Student: How does a binder grip a site where prolines, leucines and methionines lie among threonine hydroxyls and charged side chains? It has to cover greasy surface without leaving polar groups stranded. The target is a glutaredoxin from Coriobacteriales.

Target sequence: MATTYELYIMPTCPYCRKVLLYMSQHDIELPLRDITADAEARATLERVGGKVQVPCLFIDGAPMYESDDIIAYLGKEFADGAAPSVSPEEQAELDNGAACPIF

The starting design, a helical minibinder of 90 residues: SMSVLDALRIIDEEPEIQRRVYELWAAHFRLMREYRRVRRRLRERGPDEDDEREEQRLKREIRELWEGVQGDIMRQVREVHRERLRRRHQ

Tutor: Each trial alters the binder and is compared with the incumbent, the best design so far. All structures and binding outcomes here are computed predictions, with no experimental measurement behind them.

Student: What comes of W25V in helix 2 with I73A in helix 3?

Tutor: The pair is expected to reduce affinity. Binder W25 hydrogen-bonds to the backbone of target T12 and lies against target P14, R17 and E93. Valine, small and without a side-chain donor, keeps only P14. Binder W66 also loses target C13. Since I73 only grazes target T12, losing the tryptophan is the likelier cause.

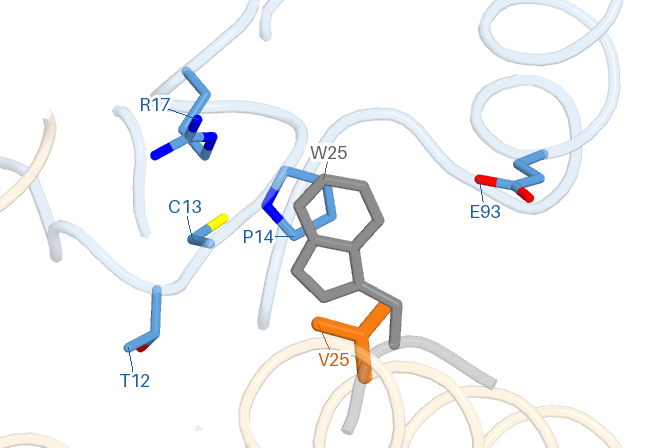
W25V is shown with the old side chain gray, the new one orange, and target T12, C13, P14, R17 and E93 blue. In every panel, a dashed line is a polar contact in that particular model; some don't hold up in repeat predictions, and the text doesn't count them.

Student: And I11V in helix 1 with W25F and F29R in helix 2?

Tutor: The predicted effect is negative. Phenylalanine at 25 meets target P14 and Y15 but cannot donate tryptophan's hydrogen bond. Binder F29 covers target P14, Y15, E93 and N96, whereas arginine merely brushes the last two. Position 11 stays marginal, and binder W66 loses target T12 and C13. Either aromatic replacement could be responsible.

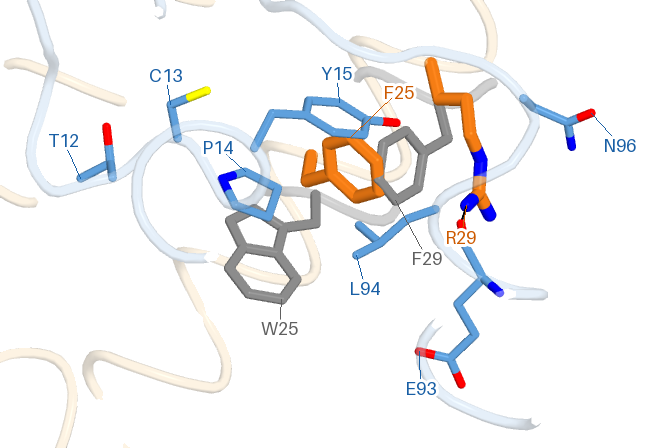
W25F and F29R appear with target residues including T12, P14, Y15 and E93.

Student: How about D12N, L24E and M74Q, one in each helix?

Tutor: They are expected to reduce affinity greatly, and no reliable bound arrangement emerges. In the incumbent, D12 forms a salt bridge with target R17, L24 skims target T12, and M74 rests on target P11. Asparagine lacks the charge for that bridge, a plausible cost, though the three changes cannot be separated here.

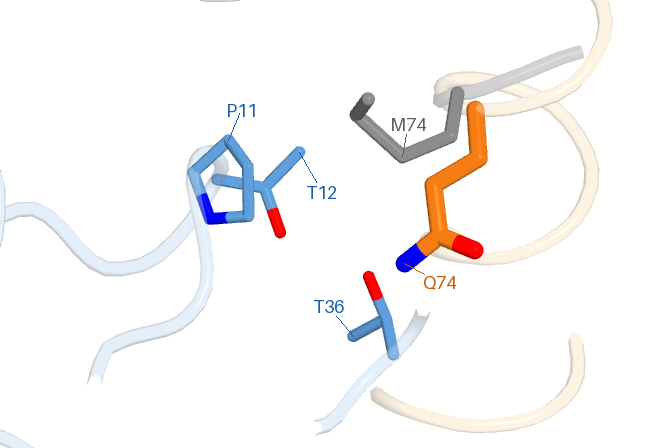
M74Q is drawn beside target P11, T12 and T36.

Student: What about Q70N and M74Q, both in helix 3?

Tutor: This pair is expected to enhance affinity, and both changes enter the incumbent. The shorter N70 keeps the hydrogen bond to target T12 while giving up packing against T12 and T36. Binder residue 74 moves from target P11 to T36. Amides may suit this threonine-lined patch, but neither change earns the credit alone.

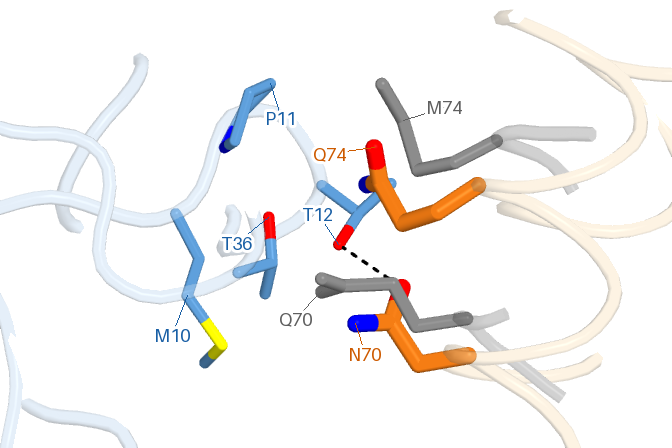
Q70N and M74Q appear with target M10, P11, T12 and T36.

Student: How do A7Y in helix 1 and R63V in helix 3 fare?

Tutor: The predicted effect is strongly negative. Tyrosine keeps alanine's contact with target P11 and adds T12, while binder I11 loses target P11. Valine at 63 still touches target F103, as arginine does. The ring might crowd its neighbours, but the contacts do not explain so large a drop.

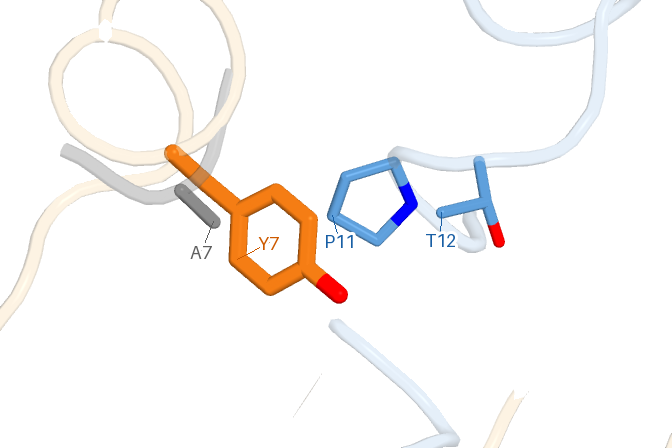
A7Y is shown next to target P11 and T12.

Student: What follows from D12A in helix 1 and L24H in helix 2?

Tutor: A large reduction in affinity is expected, with no dependable placement of the binder. Alanine cannot pair with target R17, and histidine puts a polar ring where leucine skims target T12. Both trials that remove the charge of binder D12 end this way, suggesting that the bridge matters, although both also alter L24.

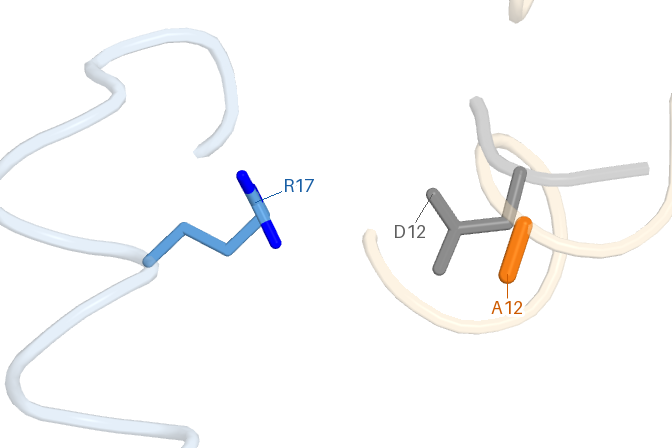
D12A is drawn with target R17.

Student: And L8E in helix 1, with K59H and E67D in helix 3?

Tutor: These are expected to reduce affinity sharply, leaving the complex too uncertain to read. Beforehand, binder L8 lies on target P11 and R17, K59 leans on target F103, and E67 just reaches target R42. Burying a carboxylate in place of leucine is generally costly, which may be the trouble even with an arginine nearby.

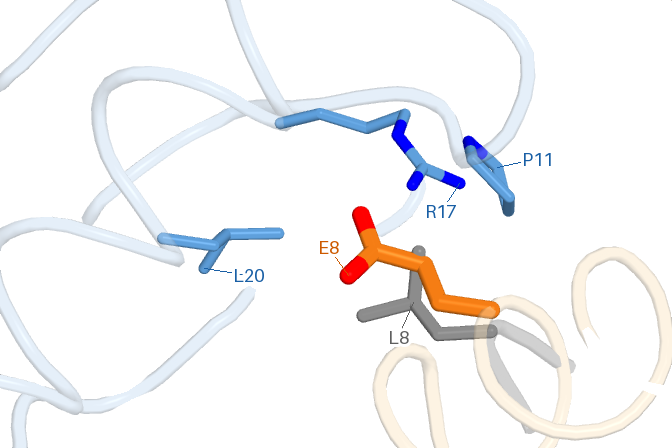
L8E appears beside target P11, R17 and L20.

Student: What happens with L5R, Y22L and G71P, spread over the three helices?

Tutor: The predicted effect is positive, and all three join the incumbent. None of these positions holds a steady target contact before or after, yet the binder settles differently. Its V4 leaves target I9 and gains L20, M23 and S24, while its A7 and L8 come off target P11. Proline restricts the backbone and can bend a helix, so the effect may work through the binder's shape, but no change is tested alone.

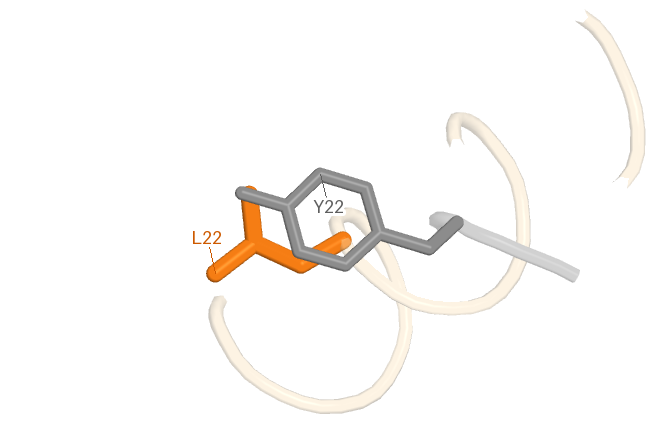
Y22L is shown with no target residue near enough to draw.

Student: What do A7M and L8F in helix 1 do alongside F29W?

Tutor: They are expected to reduce affinity greatly, and no trustworthy pose remains. In the incumbent, L8 fits against target R17, L20 and L21, and F29 against target P14, Y15, E93 and L94. Binder A7 lightly touches target I9, L20 and L32. Every replacement is larger, so overcrowding is a reasonable guess.

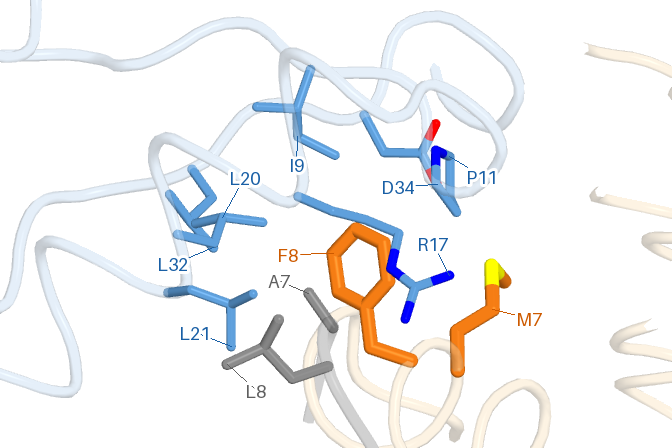
L8F and A7M appear among target residues including I9, R17, L20, L21 and L32.

Student: How about V21Y and F29L, both in helix 2?

Tutor: The predicted effect is strongly negative, with the binder's position unresolved. Binder V21 sits against target T12, where tyrosine may not fit. Leucine at 29 stays hydrophobic but lacks the flat ring that meets target P14 and Y15. Either could account for the result.

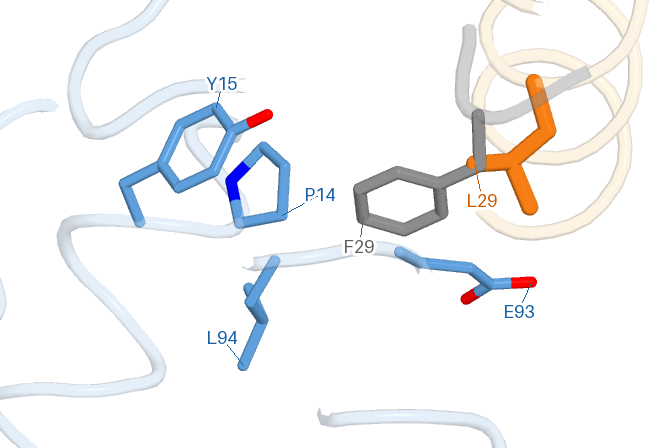
F29L is drawn with target P14, Y15, E93 and L94.

Student: And F29Y with W66H in helix 3?

Tutor: Affinity is expected to fall steeply. Tyrosine adds only a hydroxyl, yet retains just target E93, losing P14, Y15 and L94. Binder W66 covers target M10, P14 and C100, while the smaller, more polar histidine touches F103 instead. Binder N70 also loses its hydrogen bond to target T12. Uncovering target P14 from both positions probably contributes.

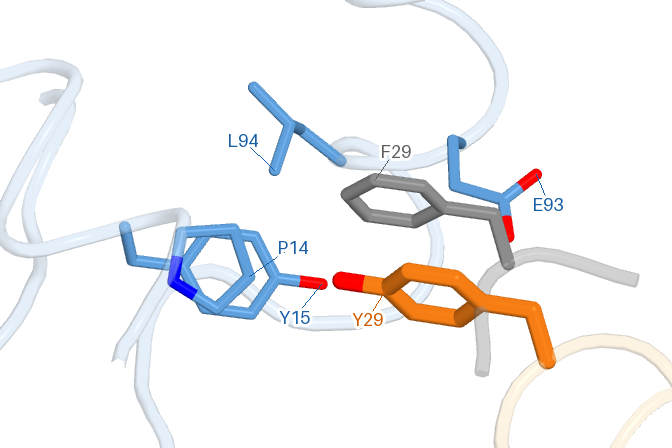
F29Y appears alongside target P14, Y15, E93 and L94.

Student: What is the outcome for F29V and R36E in helix 2?

Tutor: A large negative effect is predicted. Valine holds none of phenylalanine's contacts, and position 36 has no lasting partner in either form. The binder shifts, its V4 returning to target I9 and its A7 and L8 to target P11. Valine may be too short for the patch, though the charge reversal could act indirectly.

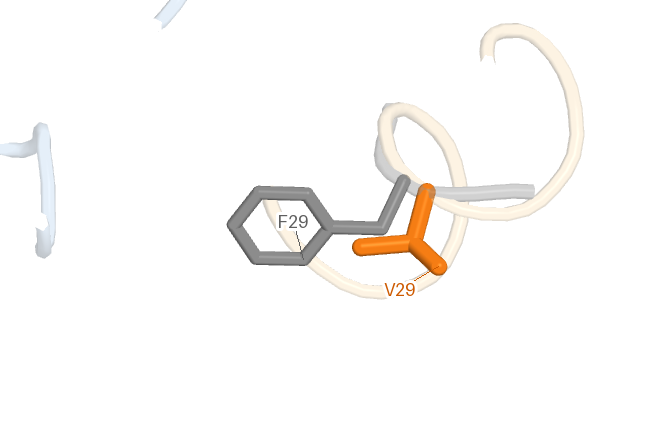
F29V is shown with the old binder laid onto the new pose and no target residue close enough to draw.

Student: What about S3E near the binder's N terminus, with V21L and E67I?

Tutor: This trial is expected to reduce affinity. Position 3 grazes target E29 and L32 either way, and leucine at 21 keeps target T12. Isoleucine at 67 has less contact with target F103 than glutamate does, and binder W66 loses target M10. Those losses may contribute, as may repulsion between the new glutamate and target E29.

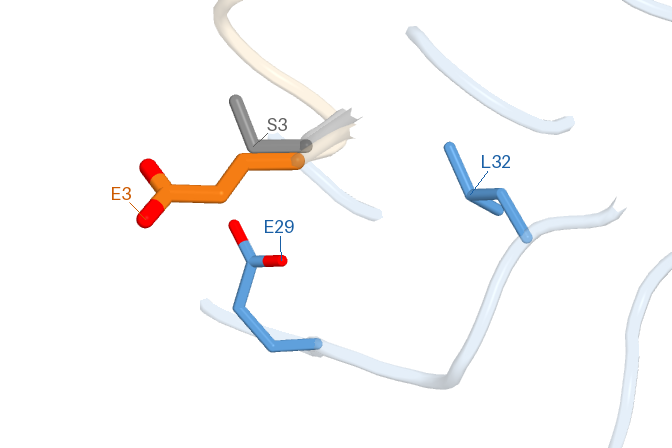
S3E is drawn near target E29 and L32.

Student: How do E34R in helix 2 and Q74M in helix 3 compare?

Tutor: The predicted effect is roughly neutral, so the incumbent stays. Position 34 has no steady target contact either way. Methionine gives up the hydrogen bonds that Q74 now makes to target T12 and T36, and lies against P11 and T36. Binder V4 trades target L20, M23 and S24 for I9, while binder A7 and L8 regain target P11. The new packing may offset what is lost.

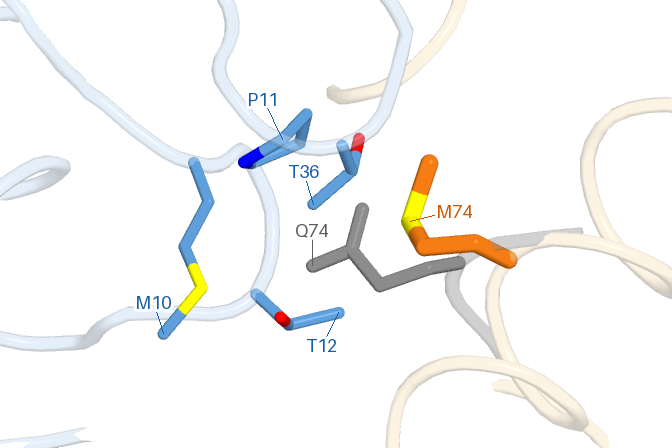
Q74M appears with target M10, P11, T12 and T36.

Student: And S3N with W66Y?

Tutor: Together they are expected to reduce affinity greatly. Tyrosine keeps target M10 and gains I102 but loses P14 and C100, while position 3 loses its faint contacts. The pose shifts, taking binder V4 back to target I9. That same exchange occurs in the neutral trial, so losing tryptophan's broad ring seems the better explanation.

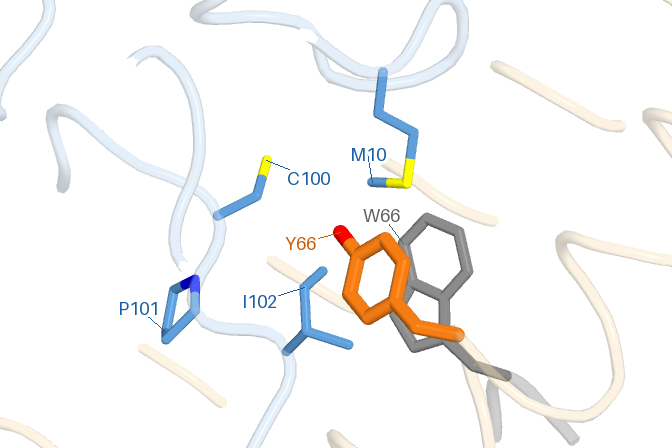
W66Y is shown with target M10, C100, P101 and I102, the old binder laid onto the new pose.

Student: What comes of I11W in helix 1, with R63Q and E67K in helix 3?

Tutor: The predicted effect is strongly negative. Where isoleucine only brushes target P11 and R17, tryptophan presses against T12 and R17. However, position 63 nearly lets go of target F103, position 67 loses it, and binder V4 loses target L32. The added contact apparently fails to compensate, or is itself a strain.

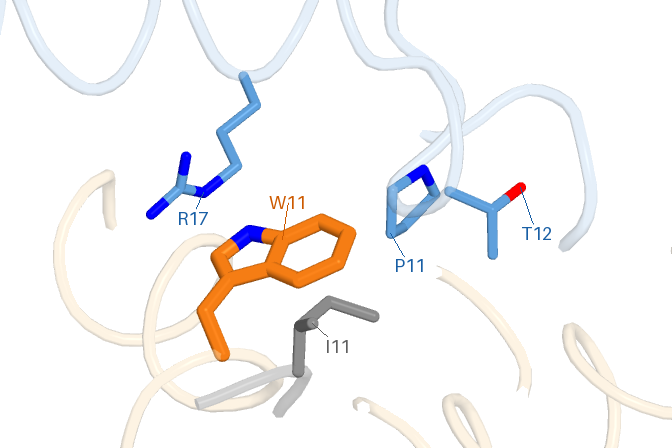
I11W is drawn beside target P11, T12 and R17.

Student: Which design stands best overall?

Tutor: The one carrying L5R, Y22L, Q70N, G71P and M74Q. Together these are expected to enhance affinity greatly over the start, and the interface is modelled with confidence.

Its sequence: SMSVRDALRIIDEEPEIQRRVLELWAAHFRLMREYRRVRRRLRERGPDEDDEREEQRLKREIRELWEGVNPDIQRQVREVHRERLRRRHQ

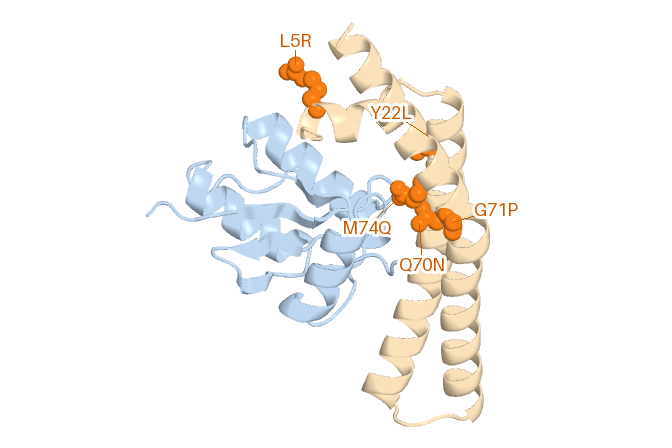
The whole final complex shows the target in pale blue, the binder in pale orange, and side chains that differ from the start as orange spheres.

Student: So what does this target want from a binder?

Tutor: The predictions favor aromatic rings around target P14: binder W25, which also hydrogen-bonds to the backbone of target T12; F29, which reaches target Y15 and L94; and W66, which covers target M10 and C100. In helix 1 they favor aliphatic V4 and L8 against target L20, and an acidic D12 opposite target R17.

Polar groups surround this core in the final model. Binder N70 and Q74 hydrogen-bond to target T12, Q74 and R78 to target T36, and H28 to target Y15, while binder R33 pairs with target E93. The long side chains of binder R63 and E67 lie against target F103. Positions outside the interface also deserve attention, since they can alter the modelled pose.

The predictions argue against shrinking either tryptophan, replacing F29 even with another aromatic, neutralizing D12, putting charge at position 8, or adding bulk at 7, 8, 11 or 21. Because every trial combines changes, each warning remains an inference.